An arginine on a strand, its long side chain ending in a positive charge, marked a site otherwise built mostly from helices and loops. The site belonged to a thioesterase domain-containing protein from Diaporthales, and the binder was an antibody Fv. All structures and mutational effects described here came from computation, and none was measured in an experiment.

Target sequence: MADQPSSPNAPISVYTHVSKVWATKITTSQPYSLLIPTIRLASATSDGRVTGRLVLEDQHVNSLGGIHGTTSAAVVDFSAGMAIVARSGGEKTGVSTDIHLSYVASARVGDEVEVECWVNRLGRNLAYTGVEIRKVAREGEGGKVLVTGSHTKFVA

Starting heavy and light chains: VH: QVQLQQSGPRLVRPSQTLSLTCAISGDSVSSDFRTWSWIRQSPSRGLEWLGRTLYLDKTINDYAVSVKSRITVNPDTSRNQFTLQLNSVTPEDTALYYCARALTDIDNPLLIGFAYWGQGTLVTVSS VL: QSALTQPASVSGSPGQSITISCTGTSSDVRFLRLLNWYQQHPDKAPKVLLYEVSRRPSGVSSRFSGSKSGNTASLTISGLQAEDQADYHCSSLGGFNRWVFGGGTKLTVL

Modelled complex:
């Protein structure tokens, strides 16, 4: 079945807008395209909250088979810019000034993880975001938390 | 139904420019989340991706290393088509050339496989 | 020489299962990112069979399945049929968002 373009006069949804920035960053940034090219946008809202999903593969895990801290950091690095874009409606994802992460549990190859990132404050110069990565739960229960943290970006 | 129809010359002299056209029906070359690619096939090298054009609020192009100094892929919205230009051809550019579009049945189709292919154009480069 | 290595040929009898391998031999493709499989009959364009290792587009038989372990992906065709006789190609996303294809495998149905 042929795809349908958006109506020329309909406002673009926040999800669609974030999807375009998402796809652009994945396709143009080597760290993301090499490590997490399969990360998918699950939700985005105008208050600056986004979720993404990733099924863990061999490149995402350490020698013991658990999710690598650098995989988690890359997911966090990527997702804050998407939350900012969702909140601002623009295309500017900013430049990281700090990322603070606590690695509190693990996940293994074949597990699906979900990152949630939300804007706590979007100022003129700085965006303050929170982030959590969870193992996707089965049967509707909330998933095990793998990573918690914060991420500040310069957006001026 | 998406269809890709190719046209262009079948014989090109060495050092000249190979130009091929891929006309699109059932879709638009400027649609979001579409990747429009050229791929060629030869007995010695098999299938070889050459490059793409896509639109995500701006035109983005990516080209294979082996041809990036000689290739241009351009969309043409007025004719709903996209073209391949490959400059300074040699006999090693002799191949069956295909245009293709990426699969679009998921949220991020830009990085998935090629579901729609043109009919192919056999181009011979010789004097 | 493609950085994605496939056997040149494989064969099987109707009803059997066969497996075609695809191995990433360079740093550019050894993780087989976004690994796809294509079927190509003589004088026809390739047709996508699987994408992202194991996902099937609509209209592709469940007899085709895929897996990946380490730097090697496998296409398995169960219940082999005469019309499965074709060339099979793998592809993977390399660095700088450049696609790489394997050298291809000719499947003969005996």
């Amino acid at each position: 079945m042929a795809d349908q373009p958006s109506s020329p006069n309909a406002p673009i949804s926040v999800y669609t807008h974030v999807s375009k920035v998402w796809a652009t960053k994945i396709t143009t940034s080597q760290p993301y395209s090499l490590l997490i090219p399969t990360i998918r946008l699950a939700s985005a809202t105008s208050d600056g909250r986004v979720t993404g999903r990733l099924v863990l593969e061999d490149q995402h895990v350490n020698s013991l088979g658990g999710i690598h801290g650098t995989t988690s950091a890359a997911v966090v690095d990527f997702s804050a810019g998407m939350a900012i874009v969702a909140r601002s409606g623009g295309e500017k994802t900013g430049v990281s000034t700090d990322i603070h992460l606590s690695y509190v549990a693990s996940a293994r190859v074949g597990d699906e993880v979900e990152v949630e990132c939300w804007v706590n404050r979007l100022g003129r110069n700085l965006a303050y975001t929170g982030v959590e990565i969870r193992k996707v739960a089965r049967e509707g229960e909330g998933g095990k938390v793998l990573v918690t943290g914060s991420h500040t970006k310069f957006v001026a | 139904q998406v269809q890709l129809q190719q046209s262009g010359p079948r014989l090109v002299r060495p050092s000249q420019t190979l130009s091929l056209t891929c006309a699109i029906s059932g879709d638009s070359v400027s649609s979001d989340f579409r990747t429009w690619s050229w791929i060629r096939q030869s007995p010695s090298r098999g299938l070889e991706w050459l490059g793409r054009t896509l639109y995500l609020d701006k035109t983005i192009n990516d080209y294979a290393v082996s041809v990036k100094s000689r290739i241009t892929v351009n969309p043409d919205t007025s004719r709903n088509q996209f073209t391949l230009q490959l400059n300074s051809v040699t006999p090693e550019d002799t191949a069956l050339y295909y245009c293709a579009r990426a699969l679009t049945d998921i949220d991020n189709p830009l990085l998935i496989g090629f579901a729609y292919w043109g009919q192919g154009t056999l181009v011979t480069v010789s004097s | 020489q493609s950085a994605l290595t496939q056997p040149a040929s494989v064969s099987g009898s109707p009803g059997q299962s066969i497996t075609i391998s695809c191995t990433g031999t360079s740093s550019d493709v050894r993780f087989l990112r976004l690994l796809n499989w294509y079927q190509q009959h003589p004088d026809k364009a390739p047709k996508v069979l699987l994408y992202e290792v194991s996902r099937r587009p609509s209209g592709v038989s469940s007899r085709f399945s895929g897996s990946k372990s380490g730097n090697t992906a496998s296409l398995t065709i169960s219940g082999l049929q005469a019309e499965d006789q074709a060339d099979y190609h793998c592809s993977s996303l390399g660095g700088f968002n450049r696609w790489v294809f394997g050298g291809g495998t000719k499947l003969t149905v005996l």

Numbering ran sequentially along each chain, not by an antibody scheme. Binder residues are labelled heavy or light, and the starting design served as the first lead.

The first candidate was light F31Y+L34A, which added a hydroxyl to an aromatic ring and shortened a leucine in CDR-L1. The starting design had no reliable pose, so neither original residue had assignable contacts. The pair underperformed the start in silico and was dropped. Its placement was uncertain too, leaving no structural explanation.

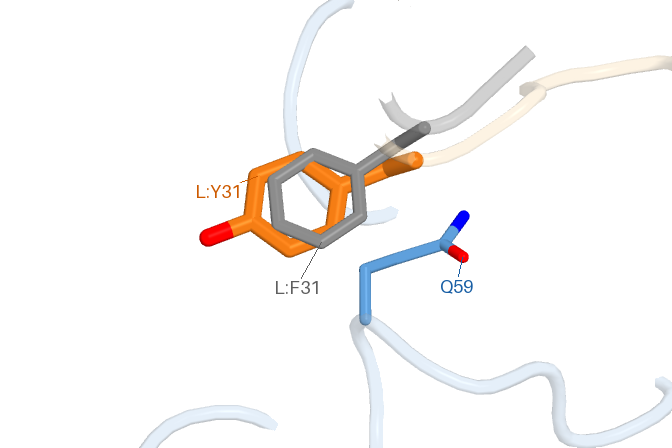
Light F31Y is shown near target Q59, with the old side chain in gray, the new one in orange and the target residue in blue. Each close-up shows one of several predicted models, with close polar atoms joined by dashes; the discussion ignores those that don't recur across predictions.

Heavy F33D exchanged a CDR-H1 phenylalanine, its partners still undefined, for a small acid. The mutation was predicted to destabilize the complex, and the start remained the current lead. No dependable pose emerged, so a cost from losing hydrophobic surface could only be guessed at.

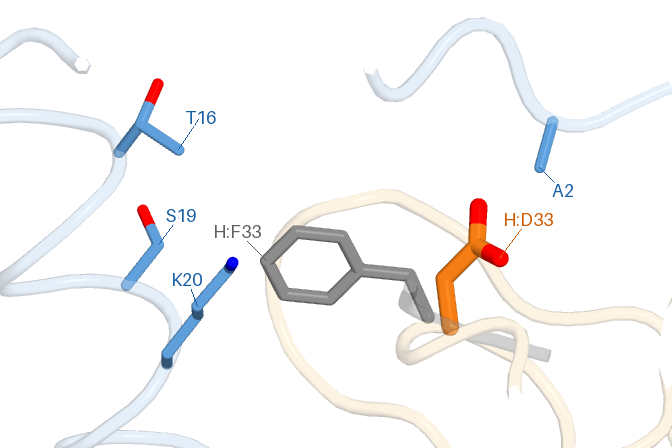
Heavy F33D is shown with target A2, T16, S19 and K20.

Light R30V replaced a long, charged CDR-L1 side chain, also without assignable contacts, with a compact hydrophobic one. This candidate far outperformed the start in silico and became the current lead. The binder now had a credible pose, in which light V30 only grazed target Q59. So little contact suggested that the benefit came from removing the arginine's bulk or charge, or from a changed loop shape, more than from packing by valine.

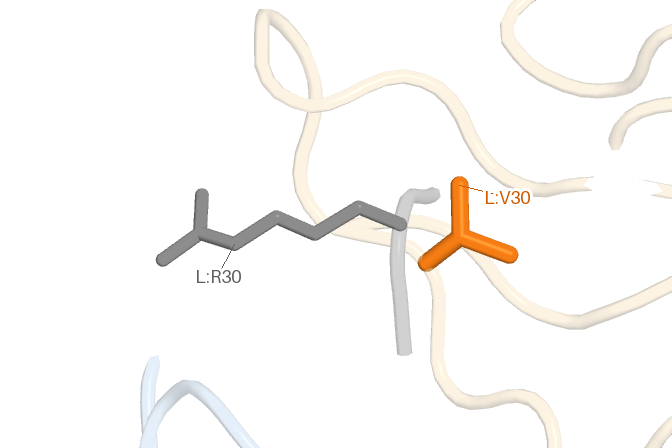
Light R30V is shown with the old binder laid onto the new pose and no target residue near enough to draw.

In that pose, heavy F33 rested against target S19 and K20 on a helix. Heavy F33I kept the position hydrophobic but removed the ring. A large destabilization was predicted, and the mutation was set aside. The binder could no longer be placed reliably. Probably the flat ring covered the helix and the lysine's aliphatic stem in a way that a branched side chain could not.

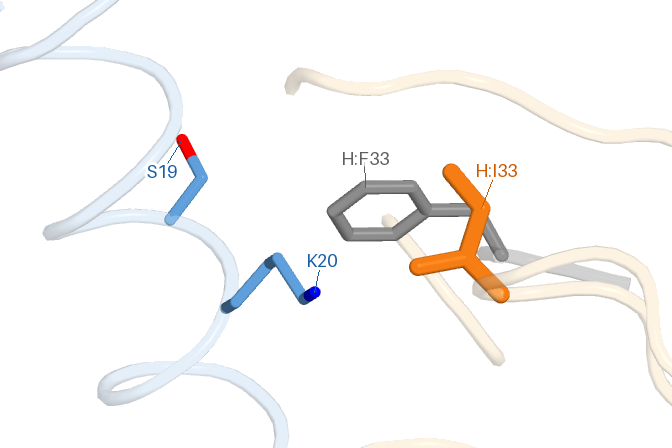
Heavy F33I is shown beside target S19 and K20.

Heavy F33S+L56T put small polar residues in place of that same ring and of a CDR-H2 leucine that lay against target A23. In silico, the pair underperformed the current lead by a wide margin. The pose again became uncertain, plausibly because both mutations withdrew nonpolar cover from the helix. Their shares could not be separated, although the result agreed with the other replacements of heavy F33.

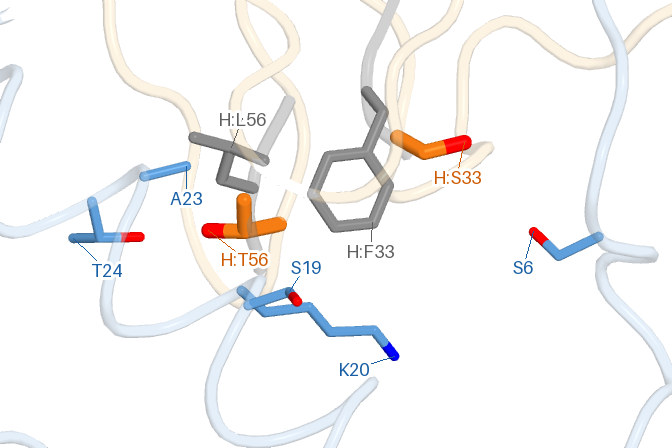
Heavy F33S+L56T is shown with target S6, S19, K20, A23 and T24.

Next came heavy R34K+L56P. The CDR-H1 arginine had only brushed target P5, while the leucine supplied the packing at target A23. The candidate was predicted to destabilize the complex strongly and was discarded. The binder shifted, leaving heavy K34 at the edge of target D3 and heavy P56 without a consistent partner. Heavy I60 left target T28, and heavy N108 left target R40. Heavy D57 also moved away from the like charge of target E91, evidently too small a compensation. Proline's backbone constraint may have reshaped CDR-H2, but the lysine could have contributed.

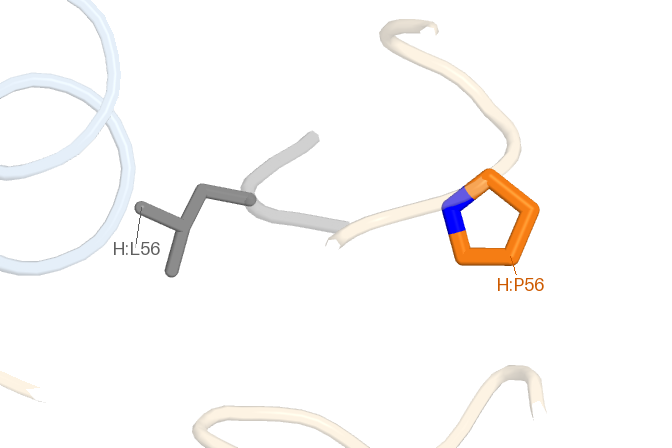
Heavy L56P is shown with the old binder superimposed on the new pose and no target residue within drawing range.

Light G95Y+F96L redistributed bulk in CDR-L3. The glycine had skimmed target S33 and L34, and the phenylalanine had packed against target Q30 and L34 while making a backbone-to-backbone hydrogen bond with target S33. This pair underperformed in silico and was not kept. Light Y95 now leaned on target L34 and light L96 retained the old packing partners, but the hydrogen bond was gone. Light R33 gained a salt bridge to target E57, whereas heavy F33, I60 and N108 lost their packing with target K20, T28 and R40, respectively. The local gains apparently came at the expense of the heavy chain's fit.

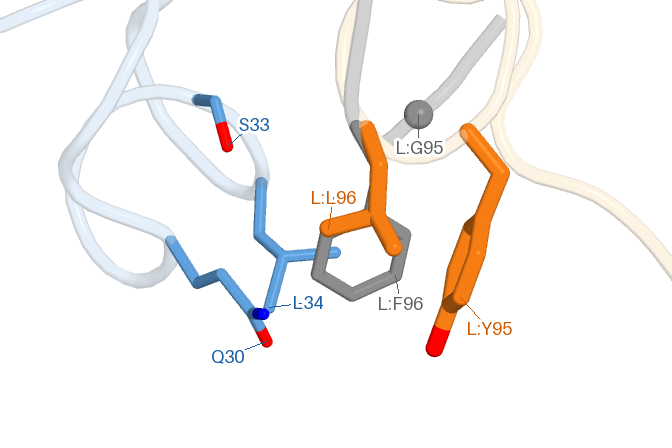
Light G95Y+F96L is shown against target Q30, S33 and L34.

Heavy D107G + light N97G removed a polar side chain from each CDR3. The aspartate had hydrogen-bonded to target Y15, and the asparagine to the backbone of target T27. The combination was predicted to stabilize the complex greatly, and both mutations joined light R30V in the current lead. Heavy G107 formed a backbone-to-backbone hydrogen bond with target L41 on the strand, while light G97 made only marginal contact with target S33. Heavy D105 gained a salt bridge to target R40, heavy N108 a hydrogen bond to the backbone of target P37, and heavy L56 packing against target K20. Glycine's small size and conformational freedom may have let CDR-H3 settle along the strand, though neither mutation was tested alone.

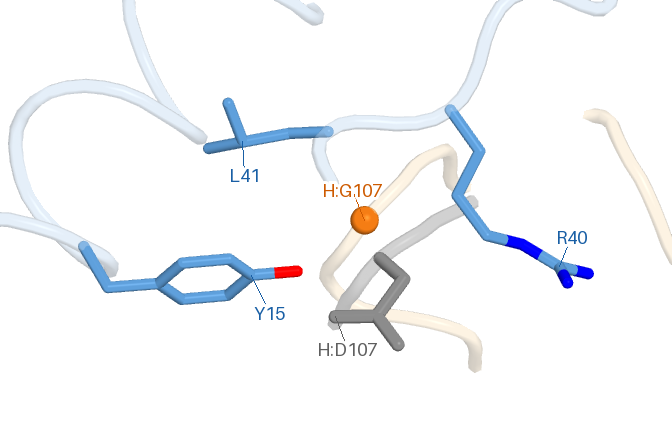
Heavy D107G is shown with target Y15, R40 and L41.

Heavy N108F placed an aromatic ring where the asparagine had hydrogen-bonded to the backbone of target P37 and I39. It underperformed the current lead in silico. The ring lay against target T38 and R40, but the hydrogen bonds disappeared and heavy L111 lost its packing with target T38. The backbone of this target loop seemed better served by a polar amide than by extra hydrophobic area.

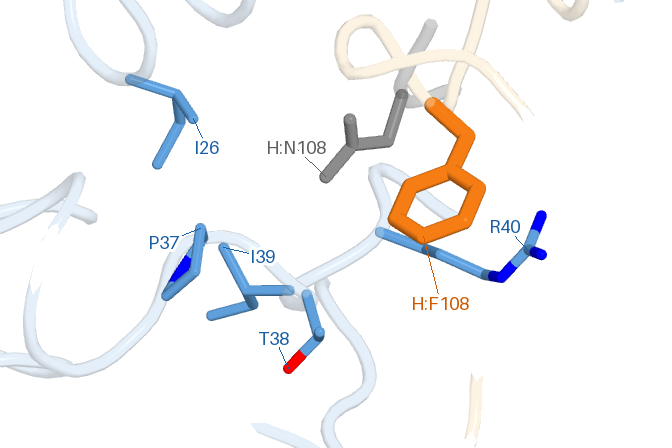
Heavy N108F is shown among target I26, P37, T38, I39 and R40.

Heavy I106E introduced an acid at a CDR-H3 position whose side chain met target Y15 and whose backbone hydrogen-bonded to target S19. Predicted stability was essentially unchanged, so isoleucine stayed. Glutamate preserved both interactions and added a hydrogen bond to target T16. Its methylenes presumably stood in for isoleucine against the tyrosine, while the cost of desolvating a charge may have cancelled the new bond.

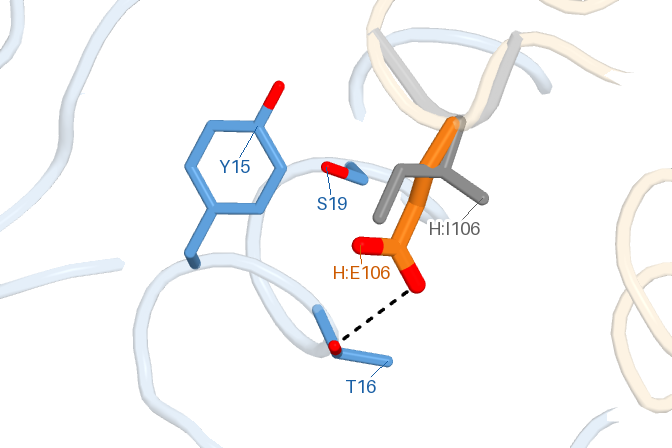
Heavy I106E is shown beside target Y15, T16 and S19.

Heavy P109F enlarged a CDR-H3 residue that had sat against target A23. The computed result was a severe destabilization, and proline was retained. Phenylalanine still touched target A23, but heavy L56 traded target K20 for T24, and the salt bridges from heavy D57 to target K20 and from heavy D105 to target R40 broke. Added bulk, or the loss of proline's rigidity, probably disturbed the seating of both loops.

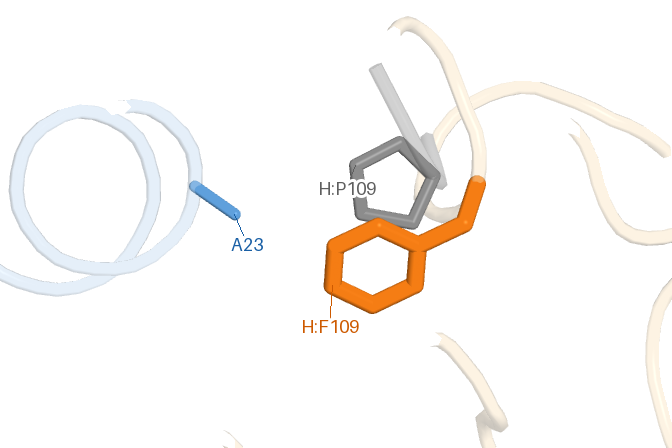
Heavy P109F is shown next to target A23.

Light L32D put a carboxylate on a CDR-L1 residue that had hydrogen-bonded to target E57 through its backbone. The candidate underperformed heavily in silico and was dropped. With no trustworthy pose, its new contacts were unknown. Repulsion from the target glutamate was one possible cause, and loss of a leucine supporting the loop's shape was another.

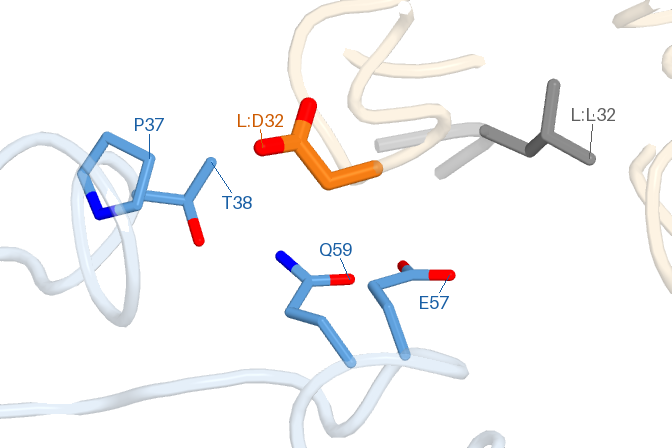
Light L32D is shown with target P37, T38, E57 and Q59.

Heavy R34Y+D105E changed an arginine in faint contact with target D3 and P5 and lengthened the acid paired with target R40. Together they were predicted to destabilize the complex sharply, leaving the current lead in place. Heavy Y34 merely grazed target Q4, and heavy E105 stayed near target R40 without a salt bridge. Heavy L110 gained packing with target I26, but the backbone hydrogen bonds from heavy I106 and G107 to target S19 and L41 were lost, as was light V29's packing against target Q59. Keeping the charge was therefore not enough in this pair. The acid's length may have mattered, although the tyrosine could also have displaced the loop.

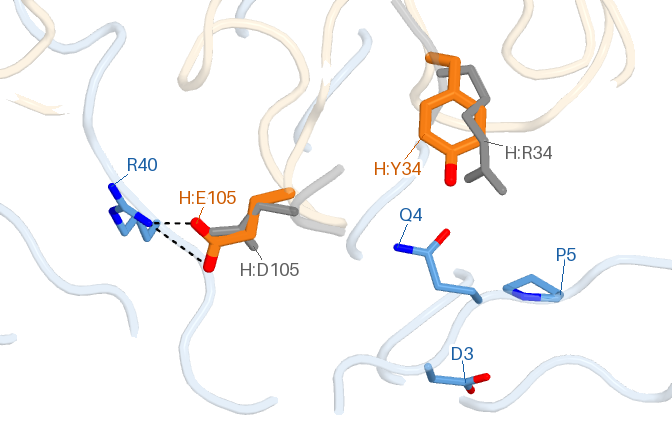
Heavy R34Y+D105E is shown with target D3, Q4, P5 and R40.

Light R33S+L34A trimmed adjacent CDR-L1 residues. The arginine had packed against target V55 and E57, with its backbone hydrogen-bonded to the latter, and the leucine had rested on target T38. This candidate outperformed the current lead in silico and replaced it. Light S33 kept the target V55 contact and the backbone bond while adding a side-chain hydrogen bond to target E57, and light A34 scarcely reached target T38. Light F31 exchanged packing at target E57 for target L35, and heavy T104 gained a backbone-to-backbone hydrogen bond with target D3. Smaller side chains perhaps allowed a closer fit, despite light R55 approaching the like charge of target R40. Light L34A had also been in the unsuccessful first pair, so it could not be called favorable by itself.

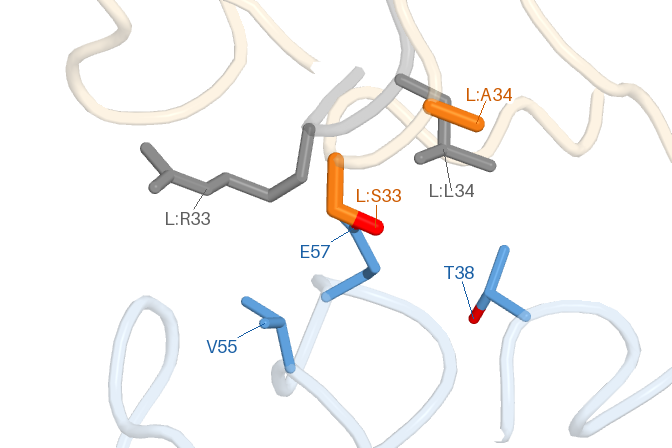
Light R33S+L34A is shown with target T38, V55 and E57.

The best design overall carried heavy D107G and light R30V+R33S+L34A+N97G. It far outperformed the start in silico, and its interface was predicted with confidence.

Final heavy and light chains: VH: QVQLQQSGPRLVRPSQTLSLTCAISGDSVSSDFRTWSWIRQSPSRGLEWLGRTLYLDKTINDYAVSVKSRITVNPDTSRNQFTLQLNSVTPEDTALYYCARALTDIGNPLLIGFAYWGQGTLVTVSS VL: QSALTQPASVSGSPGQSITISCTGTSSDVVFLSALNWYQQHPDKAPKVLLYEVSRRPSGVSSRFSGSKSGNTASLTISGLQAEDQADYHCSSLGGFGRWVFGGGTKLTVL

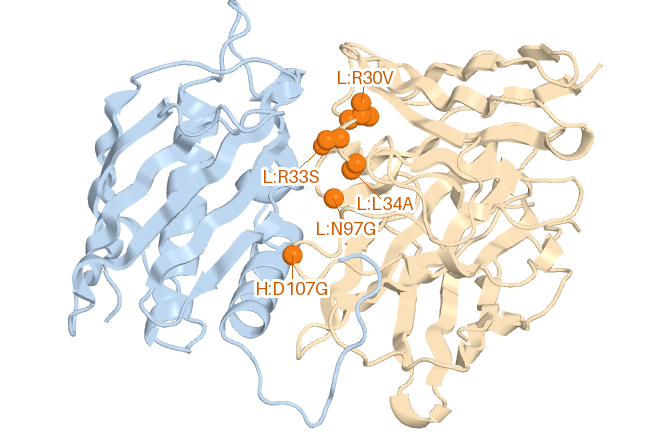
The whole final complex is shown with the target in pale blue, the binder in pale orange and the side chains that differ from the start as orange spheres.

Against this target, the predictions favored a CDR-H3 fitted closely around target R40: aspartate at heavy 105 for the salt bridge, glycine at heavy 107 against the backbone of target L41, an amide at heavy 108 for the neighboring loop, and proline at heavy 109. Heavy 106 accepted either isoleucine or glutamate. The helix bearing target S19, K20 and A23 was best covered by an aromatic heavy F33 and a hydrophobic heavy L56, with heavy D32 and D57 pairing with the lysine. On the light chain, the models favored compact residues at 30, 33, 34 and 97, leucine at 32, and phenylalanines at 31 and 96 for packing, though several of these preferences rested only on paired mutations. They disfavored removing the ring at heavy 33, adding rings at heavy 108 or 109, and placing an acid at light 32 beside target E57.